Side-chain swaps in a minibinder against a YfiT family bacillithiol transferase

The target was a YfiT family bacillithiol transferase from Alicyclobacillus, and the binder was a 77-residue helical miniprotein.

Target sequence: MDKLRYPIGKVYEIQDKVTPEQKERWIGDIAASPSKLRQAINGLSPEQLDTPYRPDGWTVRQVVHHLAEGQMVAYTRFKFALTENNPVVAIQQEDLWAGLPDYQDVPIEDALALFQLIQGRLVTLLQGLKPEDFQRAYVHPVSGTWTLENAVGLIAWHGRHHTAQITSLRERMGW

Starting binder sequence: MRKYTLEELIEKAKEIIELAKDYYSPKVYEVEGLFSAAHVLRGLIPYVEDEEEIKKLKEYIEELKEKAYELEDKLSQ

A model of the two together, with the target as the first chain:
Amino acid sequence: MDKLRYPIGKVYEIQDKVTPEQKERWIGDIAASPSKLRQAINGLSPEQLDTPYRPDGWTVRQVVHHLAEGQMVAYTRFKFALTENNPVVAIQQEDLWAGLPDYQDVPIEDALALFQLIQGRLVTLLQGLKPEDFQRAYVHPVSGTWTLENAVGLIAWHGRHHTAQITSLRERMGW
Amino acid sequence: MRKYTLEELIEKAKEIIELAKDYYSPKVYEVEGLFSAAHVLRGLIPYVEDEEEIKKLKEYIEELKEKAYELEDKLSQ
């Protein structure tokens, strides 16, 4: 397993049962993720931001934009799952999206602000849900059904995963 | 309540991997399809009744994930 791509280990794996304690930890991770991301890129120069986190990988700038954009997608999937019965959601072609002009032309501070606002909004939503709401699901066209309790785990992991790609790069480079 | 055999789930995994070609670029579709197939099959374990088939299904799921990681290691060179 590539340690540069997976600095915190394997991708999120669905769980047959998610305990309330695990869900609370994941919601806490989501709530903390904007400050952790901001801390991870603090003080980096423009040249450092445009450094790939691994050979042929995304730059730090692209990772930050991906996190912000990915959480907009995740947030809307929650809304669809809470208001529709097992809706099929659109796929995020993340590599193609990372190649579009806004990843370069939008200031990274705007991506950080977006990430902070959308994560905060998601946390507020999650804290207002009844326990049974977390058994609702959406359907990804390729990976299939995701219950919301597992989607919370995925989102929490996703923030830690990408932030760790940045901090791991800093450690390797002495930044 | 629908029940599945191991053979049906292996075929479903192959279909998911093939389906990934419609959604992902040539460089990544196989990896994404393998992880997706593993995810789908893991969610279907409760719908398999035979204990020996459950054991083989879990082994197959791990093989899908290991192959995905191996392909990524080769792409990262």

The site consisted mostly of target loops, including the N-terminal stretch from M1 to I14, the region around I91, and P141 to S143, which lead into the strand residues T145 and W146. All structures and binding effects described here were computed, and none was measured. Each mutant was made from, and compared with, the best design at that point, called the baseline. Swaps always refer to binder residues.

R42->W was predicted to impair binding severely. In helix 2, binder R42 had rested against target I14. The mutant could not be placed reliably on the target, so its contacts were unknown, but a rigid indole may have fitted poorly where a flexible, charged chain had lain.

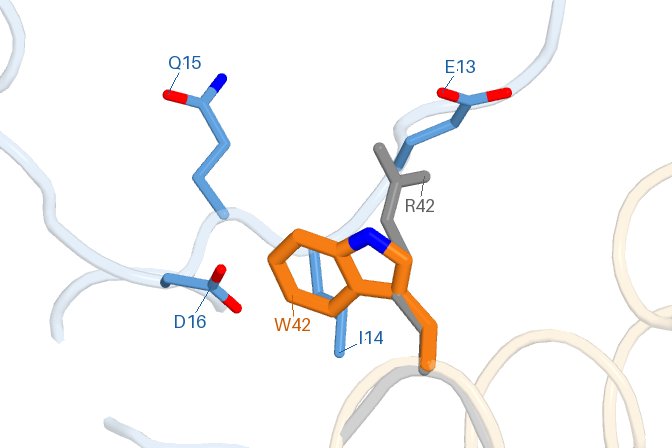
R42->W overlaid on the earlier pose near target E13, I14, Q15 and D16, with the old side chain gray, the new one orange and target residues blue. Throughout, dashed lines are the polar contacts of just the one model drawn; only those that persist from model to model count as bonds in the text.

With G43->N, predicted binding improved greatly over the baseline. Glycine in helix 2 had only grazed target I14, whereas asparagine hydrogen-bonded to the backbone of target T145. A short amide suits an exposed strand backbone, and this bond apparently outweighed the loss of one between binder H39 and target W146. The mutant became the baseline.

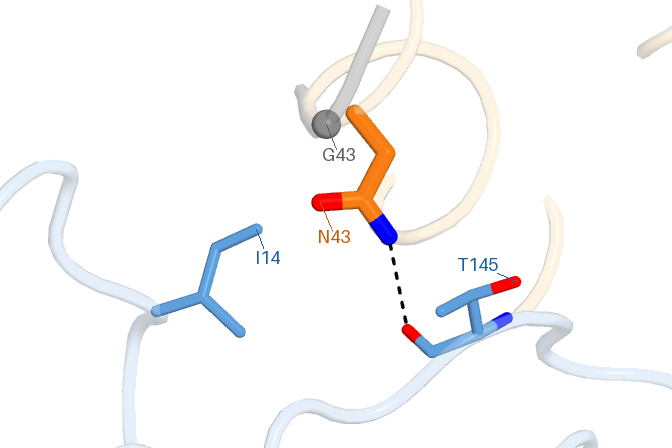
G43->N with target I14 and T145.

The binder with K27->Y + F35->V + R42->Y was predicted to be a far weaker hit, and had no dependable pose. In the baseline, binder loop residue K27 had brushed target D56, F35 in helix 2 had lain against target V11, and R42 had added a salt bridge with target D16 to its I14 contact. Tyrosine could not supply that charge, although no single swap could be blamed.

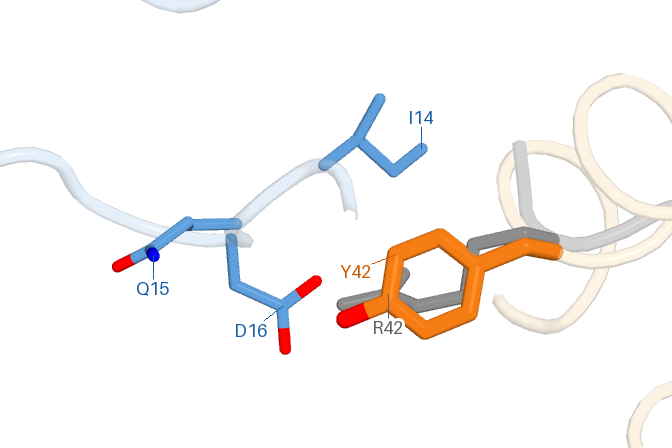
R42->Y overlaid on the earlier pose near target I14, Q15 and D16.

The computed effect of S76->P on binding was strongly favorable. In the binder's C-terminal loop, serine had hydrogen-bonded to target D2, whereas proline sat against target D56. The backbones of binder L75 and Q77 gained hydrogen bonds to target R54 and Y53, respectively, suggesting that proline's restricted geometry set the tail in a useful shape. Binder D73 lost its bond to the target M1 backbone, and binder E32 came near the similarly acidic target E94. The swap was carried forward.

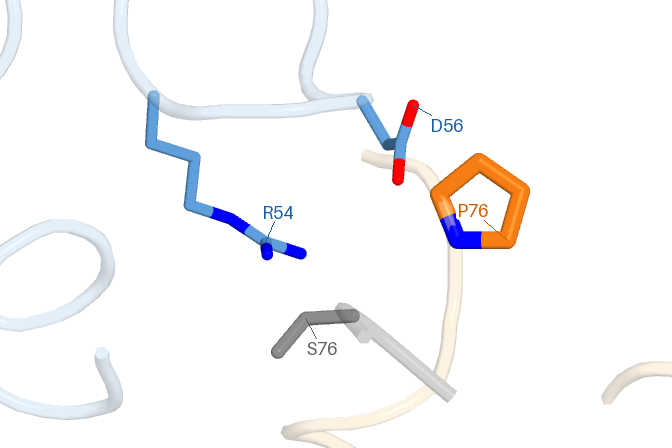
S76->P near target R54 and D56, with the earlier binder overlaid on the mutant's pose.

Y24->F + E72->Q + P76->R was expected to weaken binding greatly, and left the pose uncertain. Binder loop residue Y24 had contacted target I91 and V142 and hydrogen-bonded to target H140. Binder E72, in helix 3, had formed a salt bridge with target R5 and a hydrogen bond with target Y6. The swaps removed a hydroxyl, a negative charge and the proline beside target D56 all at once, so their effects could not be separated.

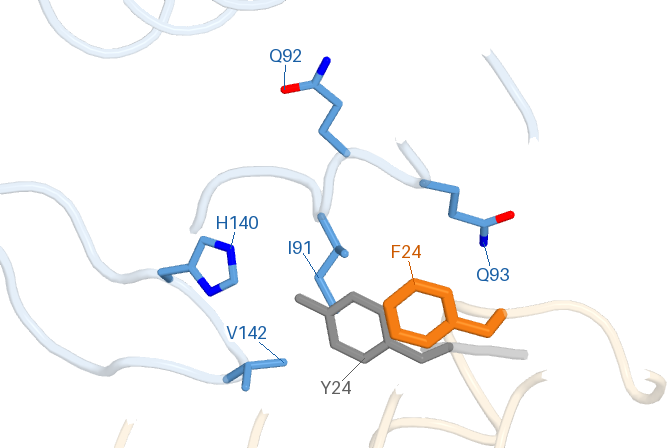
Y24->F with target I91, Q92, Q93, H140 and V142.

With A20->G + Y23->S + R42->H, modelled binding deteriorated sharply, and no trustworthy complex emerged. In helix 1, binder A20 had lightly touched target V142, while Y23 had covered target I91, P141 and V142. Loss of that aromatic cover, a helix loosened by glycine, or loss of the R42 salt bridge could each have contributed.

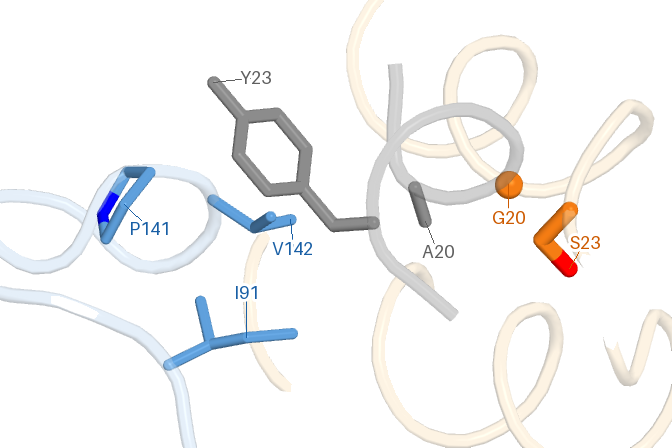
Y23->S + A20->G overlaid on the earlier pose near target I91, P141 and V142.

The binder with E62->M was predicted to be a hit comparable to the baseline. In helix 3, glutamate had sat near the negative charge of target E13, while methionine made no persistent contact. Relieving that apparent repulsion brought no evident benefit, and the swap was not kept.

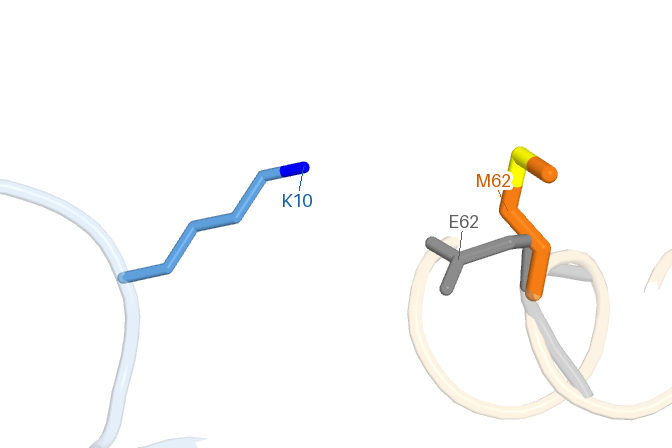
E62->M with target K10.

The predicted effect of F35->Y on binding was highly detrimental. In this baseline, phenylalanine had only skimmed target Y6, whereas tyrosine leaned on target V11. Binder Y69 lost both its packing and its hydrogen bond with V11, and binder Y69 and D73 now met target K3. The added hydroxyl may have disturbed the fit between helix 3 and the target's N-terminal loop.

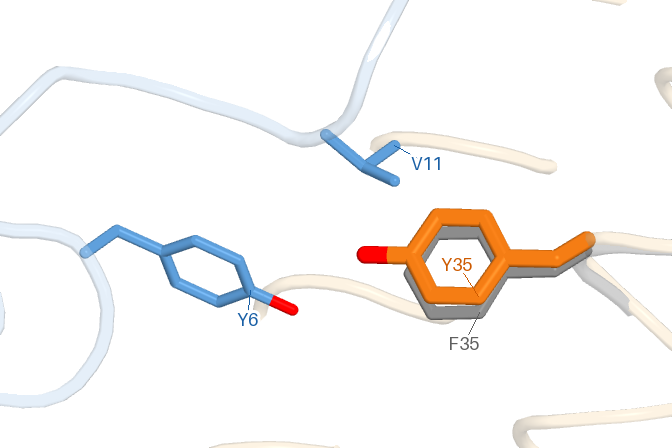
F35->Y with target Y6 and V11.

A20->W was computed to impair binding severely, and the model found no convincing placement. Alanine had made only slight contact with target V142, but the space between helix 1 and that loop was plausibly too narrow for tryptophan.

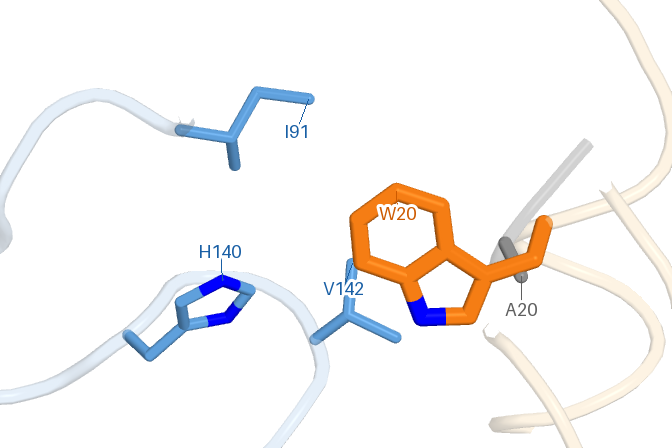
A20->W overlaid on the earlier pose near target I91, H140 and V142.

With E62->R, computed binding held steady. The reversed charge might have paired with target E13, but arginine found no lasting partner, and the baseline was retained.

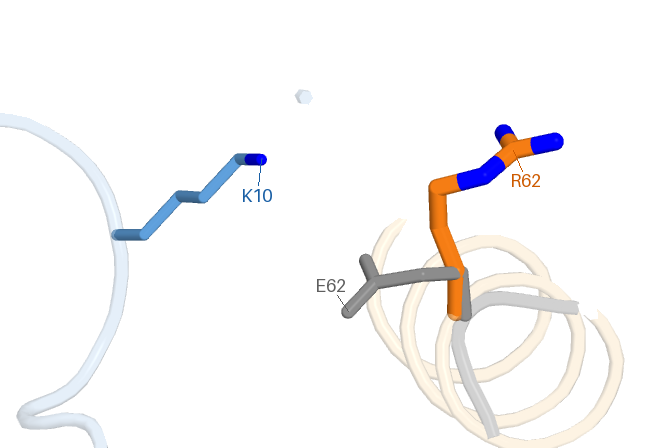
E62->R with target K10.

The binder with E62->L was also a comparable hit in the predictions, and was not adopted. Leucine removed the charge near target E13 without engaging the target. Acidic, basic and hydrophobic residues had now fared alike, suggesting that binder position 62 was peripheral.

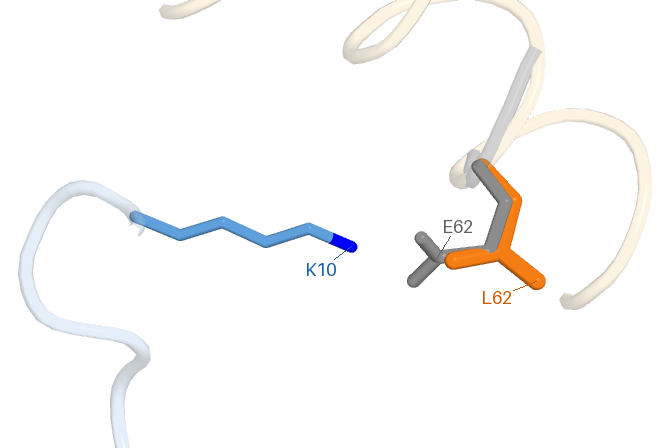
E62->L with target K10.

The modelled effect of E72->K on binding was strongly detrimental. Glutamate's salt bridge with target R5 and hydrogen bond with target Y6 gave way to a positive charge beside R5. That repulsion was a likely cause, and new hydrogen bonds from binder H39 to target T145 and W146, replacing its bond to target S143, did not compensate.

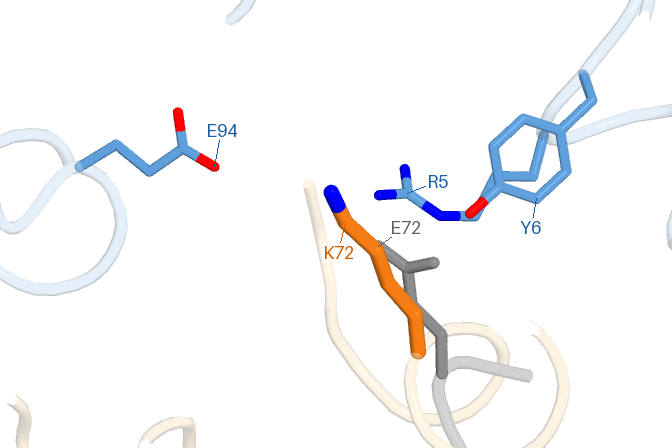
E72->K with target R5, Y6 and E94.

H39->F was predicted to reduce binding greatly. In helix 2, histidine had nestled among target I14, S143 and W146 and hydrogen-bonded to the S143 backbone. Phenylalanine kept the I14 and W146 contacts but lost S143 altogether, suggesting that a nonpolar ring could not serve this partly polar niche.

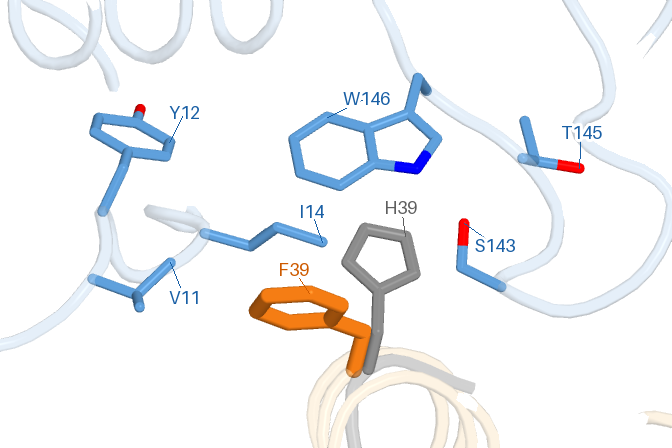
H39->F with target V11, I14, S143, T145 and W146.

With V28->N + H39->Q + L75->R, predicted binding fell far below the baseline. At the start of helix 2, binder N28 hydrogen-bonded to target D95, which valine had simply touched. Binder Q39 kept the bond to the target S143 backbone but not histidine's packing against that residue. In the tail, R75 lost leucine's backbone bond to target R54 and brought positive charge near target R5 and R54. Either of the last two changes could have been costly, but neither was isolated.

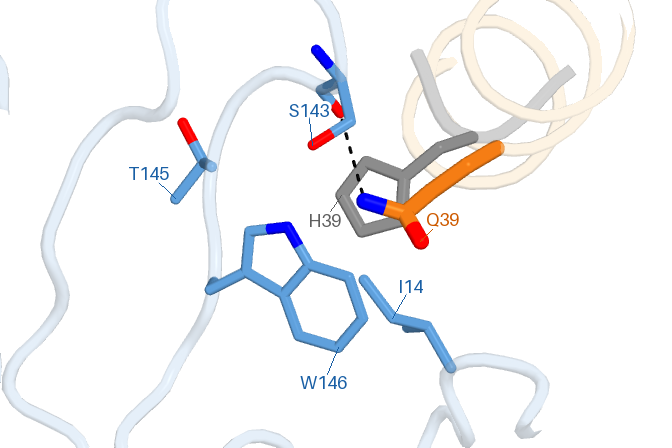
H39->Q with target I14, S143, T145 and W146.

The binder with H39->R was computed to be a much weaker hit. Arginine reached target I14 and W146 but not S143, and binder R42 lost its contact with I14. A new backbone bond between binder P76 and target W58 did not offset this. Every replacement of H39 had lost the packing against S143, hinting that histidine's compact shape mattered along with its polarity.

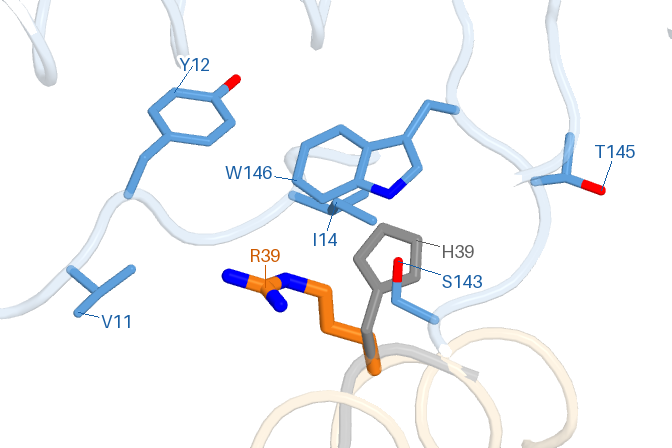
H39->R with target V11, I14, S143, T145 and W146.

The predicted effect of S36->G + E72->S + D73->L on binding was favorable. In helix 2, glycine had less contact than serine with target V142 and S143, while binder I16 and A20 settled against V142, perhaps using the freed room. Binder S72 gave up the salt bridge but hydrogen-bonded to target R5 through backbone and still bonded to target Y6. In helix 3, L73 replaced an aspartate next to the acidic target D2, lay against target D2 and R5, and made a backbone bond to target R54. No swap could be credited alone, but the salt bridge was evidently dispensable in this combination. All three were carried forward.

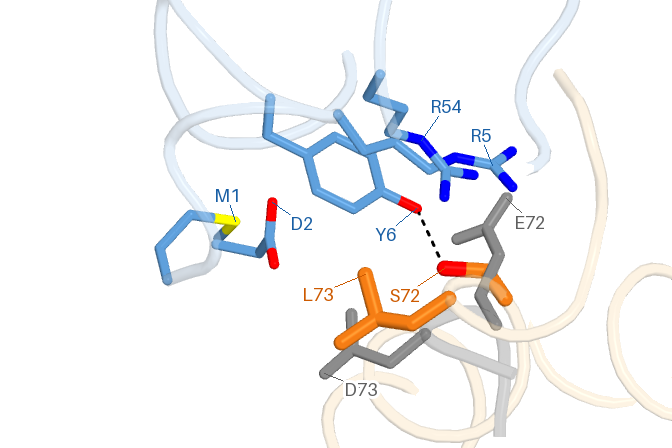
D73->L + E72->S with target M1, D2, R5, Y6 and R54.

Y69->D was predicted to impair binding. In helix 3, tyrosine had spanned target M1, Y6, K10 and V11 and hydrogen-bonded to the V11 backbone. Aspartate only grazed M1 and Y6, presumably being too short and polar to fill that surface. The swap was not kept.

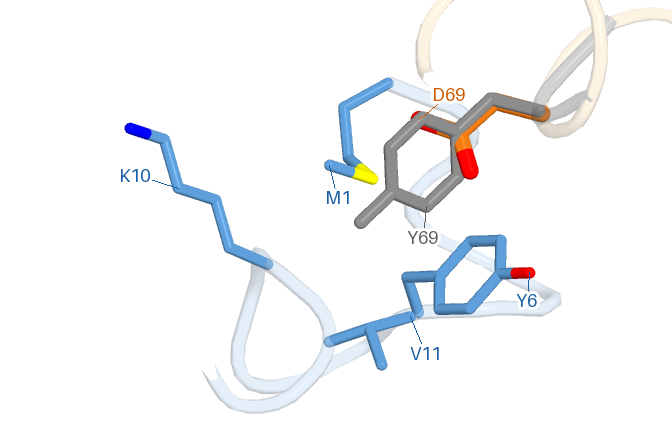
Y69->D with target M1, Y6, K10 and V11.

The best design overall carried S36->G + G43->N + E72->S + D73->L + S76->P. It was predicted to bind far better than the starting binder, and its interface was modelled with confidence.

Final binder sequence: MRKYTLEELIEKAKEIIELAKDYYSPKVYEVEGLFGAAHVLRNLIPYVEDEEEIKKLKEYIEELKEKAYELSLKLPQ

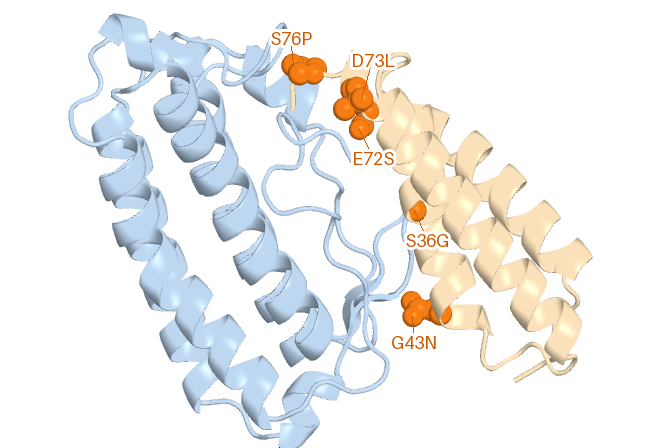
The final complex, with the target pale blue, the binder pale orange and side chains that differ from the start shown as orange spheres.

The predictions favored a binder that held several target loops at once. Around target I91 and V142, they favored a small residue at binder position 20, alongside aromatic Y23 and Y24, whose replacements were tested only in combinations. Along target I14, D16 and S143 to W146, they favored histidine at binder position 39, arginine at 42 and a short amide at 43. The target's N-terminal loop was best served by binder Y69, with phenylalanine at 35, and proline at 76 suited a tail that bonded through its backbone to the loop around target R54. Binder G36, S72 and L73 were favored as a set, while position 62 tolerated every residue tried. The predictions argued against tryptophan at binder positions 20 and 42, a hydroxyl on the ring at 35, replacement of H39, a short acid at 69, and positive charge near target R5.